# Side-chain substitutions in a minibinder against a DUF3168 protein

The target was a DUF3168 domain-containing protein from Pseudonocardiaceae, or possibly one domain of it. Its site spanned a proline-rich loop, a helix and neighboring β-strands.

Target sequence: MNDSIDYARQVSQAVLDRLGDLSPPWQVLAVEEHVETAAPPPGLTMPNSLLVTIGGGDGSVQVYFSLDVPVDEATVATAGQIQDHAIEESVGAALPPCPGHRHPLSARLIDGVANWVCPHDATYHREPILPPD

The starting design was a largely helical, 94-residue minibinder: HELSPEEMIELIDEVIEMAEELLEEIKKENGPSAEENAEELEEIIEQLKELREKVEEGDEEDREELYEEFQRLVRKFWQIYQQFLARRRRRRRR

Co-folded model of the target and the binder:
């Protein structure tokens, strides 16, 4: 549990760092076990997630880090959630910017590893969401 | 779980219905995550329909593998549903 919380915090921080200087700046405020209140879909008996709270200025948003999938898949999903909020808050800015283009990068799996990629051509630009050790 | 083929088909059909409803909602959204989620969800729906056919044709030796595949698809569906919910969550402090 502590290792997963540390990992979700690390992912969330790496995403915020890549998004750059949001105004006001965003911070990871909490990462905690999520108590699901909705009935899970048929066939899923133990949906497990962490809830990541990210705040800046007068507000906060919450995103999920899944414990039910491989960590790189969870990373892609969490990155996309944070990205969606950042783009909405910035009134549609291309965050993170795709180099040389006017559109944002997308979070995707490339050979099982979470990456930011050009959504039109992943060979044009890709970078790992988490730096390799 | 020890489901009959008929019970498994009912579960698959229920998830397909839920996924199709979610897809309709996601298509109303804009943004890169919503677009990726819609494409992935369409693939999940197609795979659930293929799985349904395999269950109907069903060799009992394959049923455990088919159930594992069903669970994998449902987990992917749930992850997309959570991303949908996250896009709608916002809290303010004052």
């Amino acid at each position: 549990m502590n290792d997963s919380i540390d990992y979700a915090r690390q992912v969330s921080q790496a995403v915020l760092d890549r998004l750059g200087d949001l105004s006001p700046p965003w911070q990871v405020l909490a990462v905690e076990e999520h108590v699901e209140t909705a009935a899970p879909p048929p066939g899923l008996t133990m949906p497990n997630s962490l809830l990541v709270t990210i705040g800046g200025g007068d507000g906060s948003v919450q995103v999920y880090f899944s414990l039910d999938v491989p960590v790189d898949e969870a990373t892609v999903a969490t990155a996309g959630q944070i990205q969606d909020h950042a783009i909405e808050e910035s009134v549609g800015a291309a965050l993170p910017p795709c180099p040389g283009h006017r559109h944002p990068l997308s979070a995707r799996l490339i050979d099982g590893v979470a990456n930011w990629v050009c959504p039109h051509d992943a060979t044009y630009h890709r970078e790992p969401i988490l730096p390799p050790d | 779980h020890e489901l009959s083929p008929e019970e498994m088909i009912e579960l698959i059909d229920e998830v397909i219905e839920m996924a199709e409803e979610l897809l309709e909602e996601i298509k109303k959204e804009n943004g890169p995550s919503a677009e990726e989620n819609a494409e992935e969800l369409e693939e999940i729906i197609e795979q659930l329909k293929e799985l349904r056919e395999k269950v109907e044709e069903g060799d009992e030796e394959d049923r455990e593998e088919l159930y594992e595949e069903f669970q994998r698809l449902v987990r992917k569906f749930w992850q997309i549903y959570q991303q949908f919910l996250a896009r709608r969550r916002r809290r303010r402090r004052r």

Nothing here was measured, and every structure and binding effect was a prediction. Each round altered the best binder so far, called the parent sequence.

## The target's sheet, helix and loop

Round 1 introduced p.Gln82Leu in the binder's third helix, and predicted affinity was lower than the parent's. Gln82 had hydrogen-bonded to target Ser49 and rested against target Tyr64. Leucine cannot make that bond, a plausible cost, although the variant could not be docked reliably.

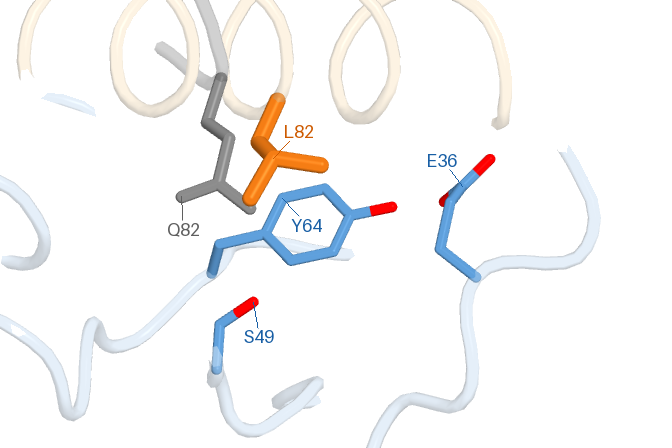
Binder p.Gln82Leu near target Glu36, Ser49 and Tyr64, with the old side chain gray, the new one orange and target residues blue. Each close-up shows one of several predicted models, with close polar atoms joined by dashes; the text counts only contacts that most of the models share.

In round 2, p.Val15Thr with p.Ser33Thr was predicted to be binding-neutral. Thr15, in the first helix, only grazed target Pro42, where valine had packed. In the second helix, Thr33 replaced a hydrogen bond to target Asp84 with simple contact, and binder Glu36 lost its salt bridge to target Arg108. These losses did not explain the unchanged outcome.

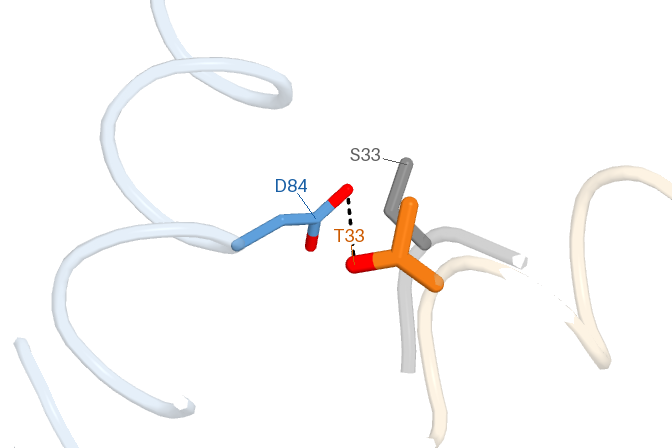
Binder p.Ser33Thr beside target Asp84, with the old binder superimposed on the new pose.

Round 3 combined p.Leu11Phe, p.Gly31Tyr and p.Arg75Lys, and was classed as affinity-enhancing in the prediction. The larger Phe11 reached target Gly43 as well as Pro42. Tyr31, in a loop, brushed target Asp84 and Glu88, while Lys75 kept its contact with target Leu44 and added the acidic Asp68. Broader coverage may have helped, but no substitution could be credited alone. All three entered the parent sequence.

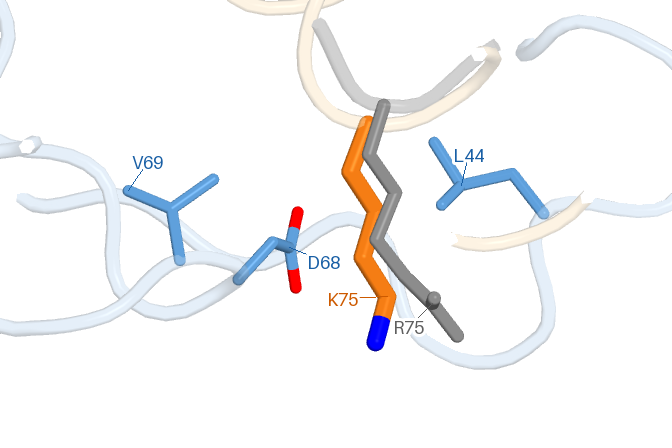
Binder p.Arg75Lys near target Leu44, Asp68 and Val69.

## The binder's tail and third helix

Round 4, with p.Leu51Ile, p.Arg90Thr and p.Arg93Ser, gave binding predicted to be on par with the parent's. Binder positions 51 and 93 made no lasting target contact before or after. Thr90, in the tail's short strand, still touched target Val61 but lost arginine's packing and hydrogen bond with target His85, which therefore seemed dispensable.

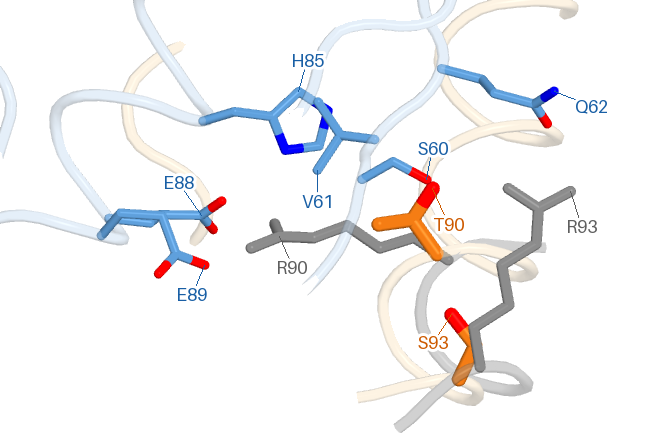
Binder p.Arg90Thr and p.Arg93Ser near target Ser60, Val61, Gln62, His85, Glu88 and Glu89.

In round 5, the p.Arg89Ala and p.Arg93Ser changes were neutral for modelled binding. Alanine gave up Arg89's salt bridge to target Glu36 and hydrogen bond to target Tyr64, while Ser93 stayed free. Binder Arg90 gained a salt bridge to target Glu89, perhaps compensating.

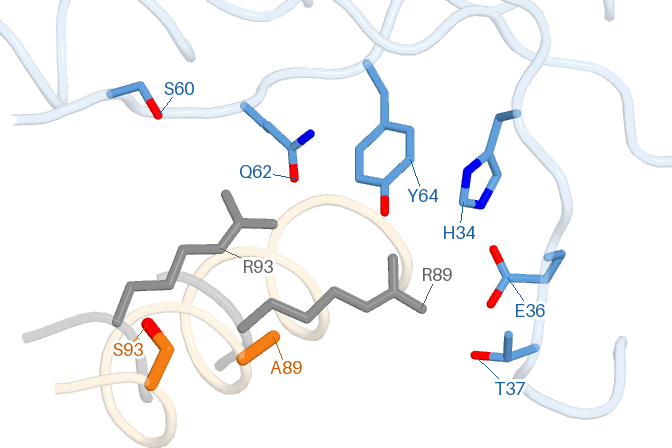
Binder p.Arg89Ala and p.Arg93Ser near target His34, Glu36, Thr37, Ser60, Gln62 and Tyr64.

Round 6 brought p.Val74Ala, p.Ala86Ile and p.Arg87Tyr into the third helix, and predicted affinity was far lower. Val74 had contacted target Pro41 and Leu44, Ala86 had lain against target Tyr64, and Arg87 had paired with target Glu88. No trustworthy complex emerged, so lost packing, crowding and lost charge all remained possible causes.

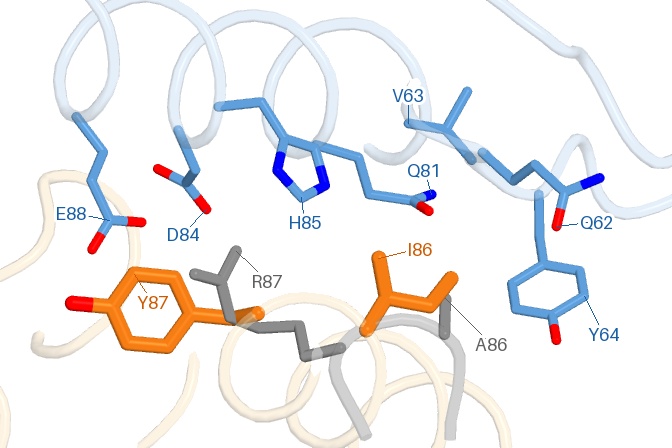
Binder p.Ala86Ile and p.Arg87Tyr near target Gln62, Val63, Tyr64, Gln81, Asp84, His85 and Glu88.

## The proline-rich loop and the sheet face

In round 7, p.Phe11Tyr with p.Lys76Asn was computed to be binding-neutral. Either ring covered target Pro42 and Gly43, suggesting that the hydroxyl added little. Binder position 76 only skimmed target Glu73 with either side chain.

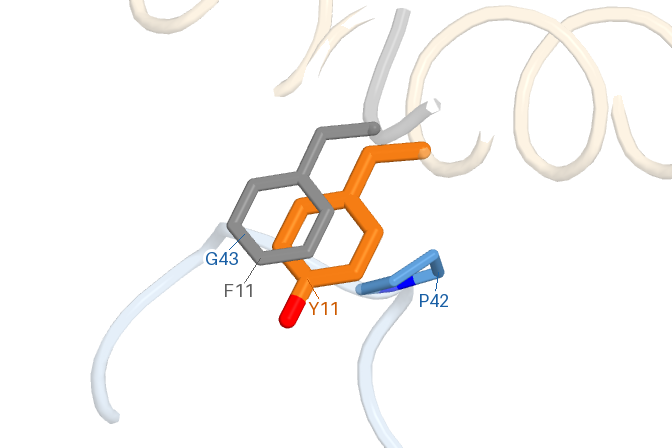
Binder p.Phe11Tyr beside target Pro42 and Gly43.

Round 8 paired p.Arg89Lys with p.Arg93Ser, and the prediction classed it as affinity-neutral. Lysine kept the positive charge but neither of arginine's polar bonds, making only glancing contact with target His34 and Tyr64. Ser93 again found no partner.

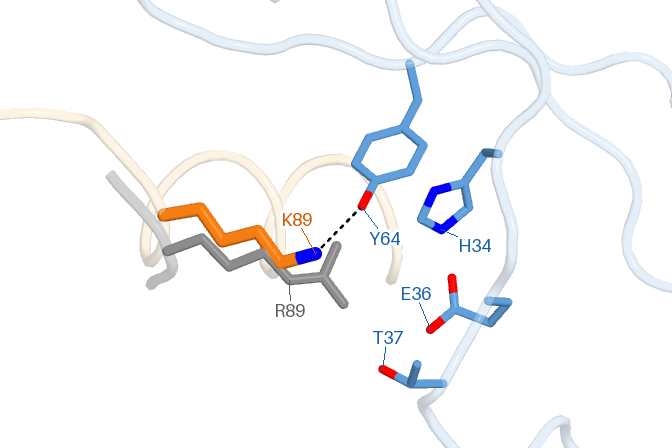
Binder p.Arg89Lys near target His34, Glu36, Thr37 and Tyr64.

Round 9, with p.Tyr67Phe and p.Arg89Ala, was expected to bind about as tightly as the parent. Binder Tyr67 had grazed target Gly43 and Thr45, and phenylalanine grazed only Gly43. Ala89 again lost contact, further evidence that arginine's bonds there contributed little.

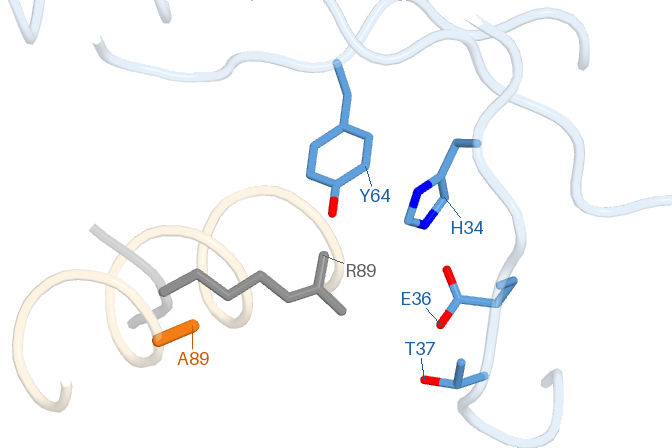
Binder p.Arg89Ala near target His34, Glu36, Thr37 and Tyr64.

## The inner face of the third helix

In round 10, the p.Gln83Ala change greatly helped predicted binding. Alanine still touched target Gln81, and one turn along, binder Ala86 regained packing with that residue and a backbone hydrogen bond to target His85. The smaller side chain probably let the helices settle closer together. Ala83 was carried forward.

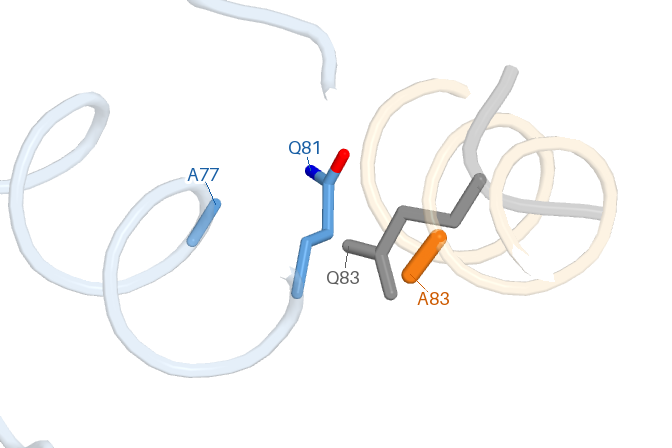
Binder p.Gln83Ala near target Ala77 and Gln81.

Round 11 tried p.Ala83Leu, for which predicted affinity was far lower. Leucine also touched target Gln81, but binder Ala86 lost both recovered interactions, and binder Gln79 lost contact with target Val69. Since polar glutamine and nonpolar leucine both trailed alanine, size appeared to matter most.

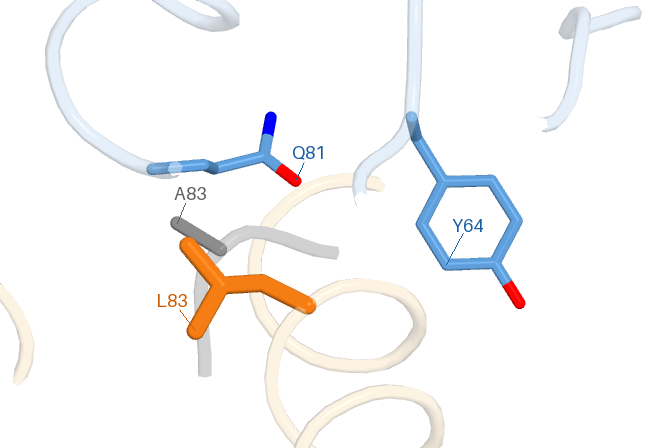
Binder p.Ala83Leu near target Tyr64 and Gln81.

In round 12, p.Val74Ala alone was a predicted loss for binding. Alanine retained target Leu44 but no longer reached target Pro41, and binder Phe77 lost that proline too. Valine's branched side chain apparently filled a hydrophobic space that shifts in neighboring contacts could not make up for.

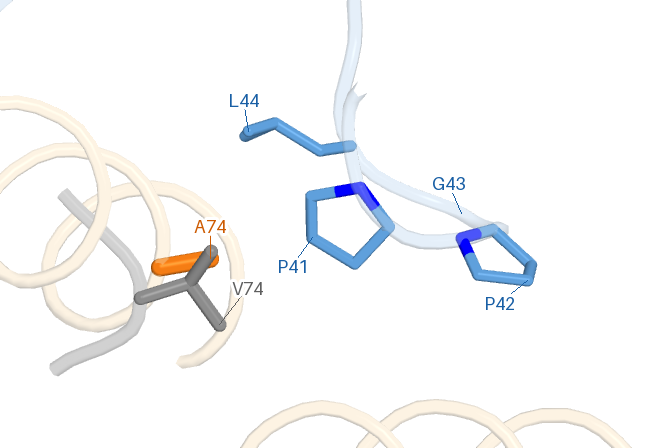
Binder p.Val74Ala near target Pro41, Pro42, Gly43 and Leu44.

## The strand edge and the target's helix

Round 13 tested p.Arg89Leu, classed as affinity-neutral in the model. Leucine lost arginine's contact with target Leu51 and its side-chain hydrogen bonds to target Gln62 and Tyr64. It still packed against the latter two and kept the backbone bond to Gln62, which needs no particular side chain.

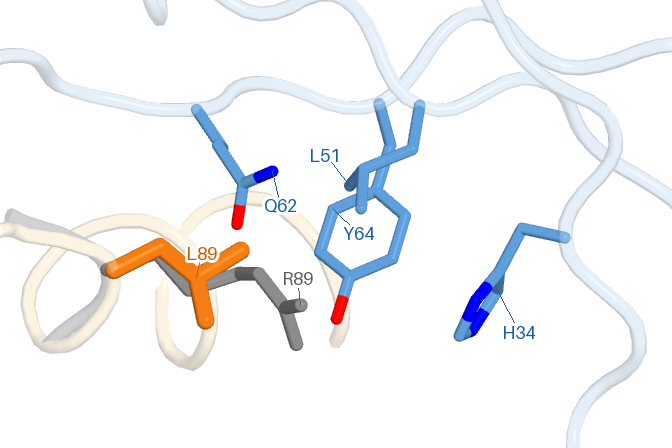
Binder p.Arg89Leu near target His34, Leu51, Gln62 and Tyr64.

Round 14 placed p.Pro32His in the loop before the binder's second helix, and binding was predicted to be tighter. Proline had touched target Asp84, Ile87 and Glu88, whereas histidine kept Ile87 and reached target Gln83 and Pro104. Its flat, polar ring may have suited this partly hydrophobic patch. His32 joined the parent sequence.

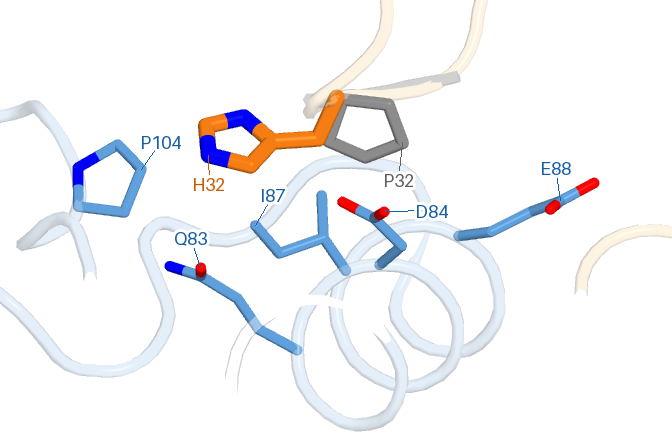
Binder p.Pro32His near target Gln83, Asp84, Ile87, Glu88 and Pro104.

In round 15, the p.Gln79Val and p.Arg91Phe changes together helped predicted binding. Val79 dropped glutamine's contact with target Ser66 but kept target Val69, a nonpolar match. Phe91 preserved the backbone pairing with target Ser60 and added packing against target Gln62. Either could have supplied the gain, and both were kept.

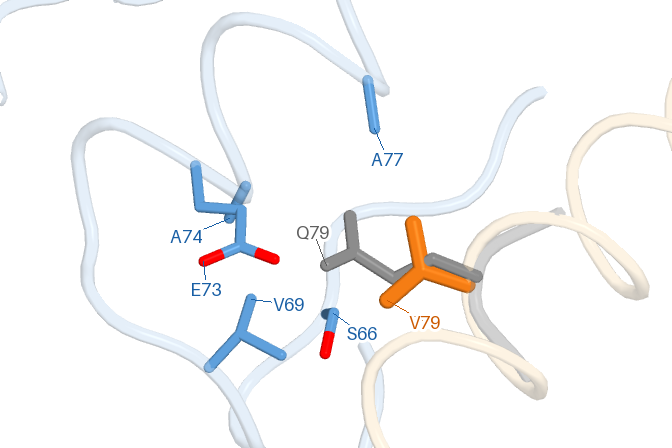
Binder p.Gln79Val near target Ser66, Val69, Glu73, Ala74 and Ala77.

Round 16 combined p.Gln82Met with p.Arg87Tyr, and predicted affinity was lower. Met82 still met target Tyr64 but lost the hydrogen bond to target Ser49. Arg87 had packed against target Asp84, hydrogen-bonded to His85 and formed a salt bridge with Glu88, while tyrosine merely brushed the last two. Lost polar pairing was a likely cause, though the two effects could not be separated.

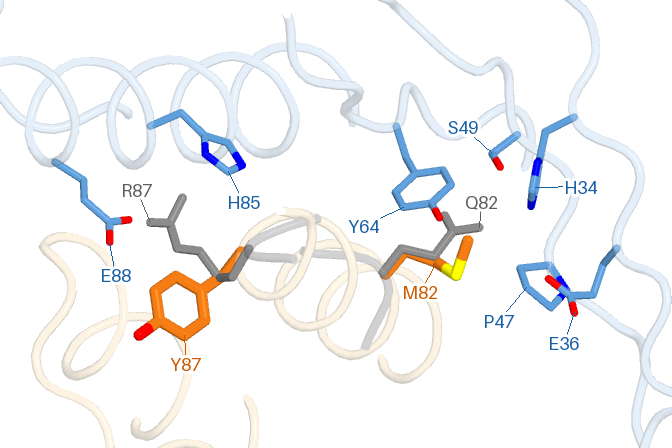
Binder p.Gln82Met and p.Arg87Tyr near target His34, Glu36, Pro47, Ser49, Tyr64, His85 and Glu88.

## The whole interface

The best design came from round 15 and carried p.Leu11Phe, p.Gly31Tyr, p.Pro32His, p.Arg75Lys, p.Gln79Val, p.Gln83Ala and p.Arg91Phe. Its interface was confidently modelled, and its predicted binding far exceeded the starting design's.

Final sequence: HELSPEEMIEFIDEVIEMAEELLEEIKKENYHSAEENAEELEEIIEQLKELREKVEEGDEEDREELYEEFQRLVKKFWVIYQAFLARRRRFRRR

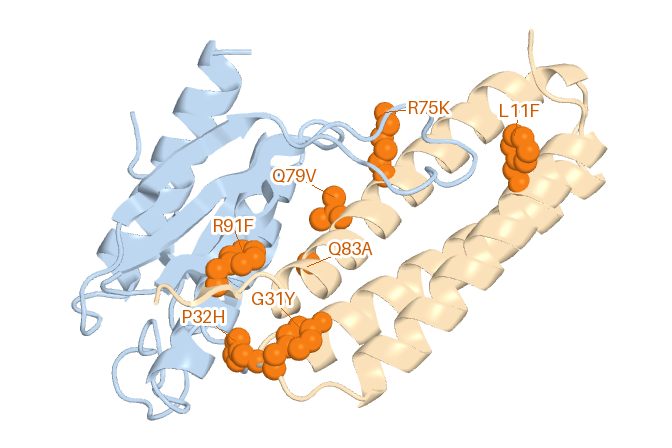
The final complex, with the target pale blue, the binder pale orange and side chains that differ from the start as orange spheres.

The predictions favored hydrophobic cover for the target's Pro41–Leu44 loop, supplied by binder Val74, an aromatic ring at 11 and the untested Phe77 and Trp78. Against the target's helix, they favored a small residue at binder position 83 and histidine at 32. Glutamine at binder position 82 suited target Ser49, and arginine at 87 probably suited target Glu88. Binder Tyr31, Lys75, Val79 and Phe91 were supported only in combinations.

The binder's tail paired with the target's strand through its backbone and tolerated substitutions at 89, 90 and 93. The predictions argued against bulk at binder position 83, shrinking Val74 and, less certainly, stripping the polar partners from positions 82 and 87.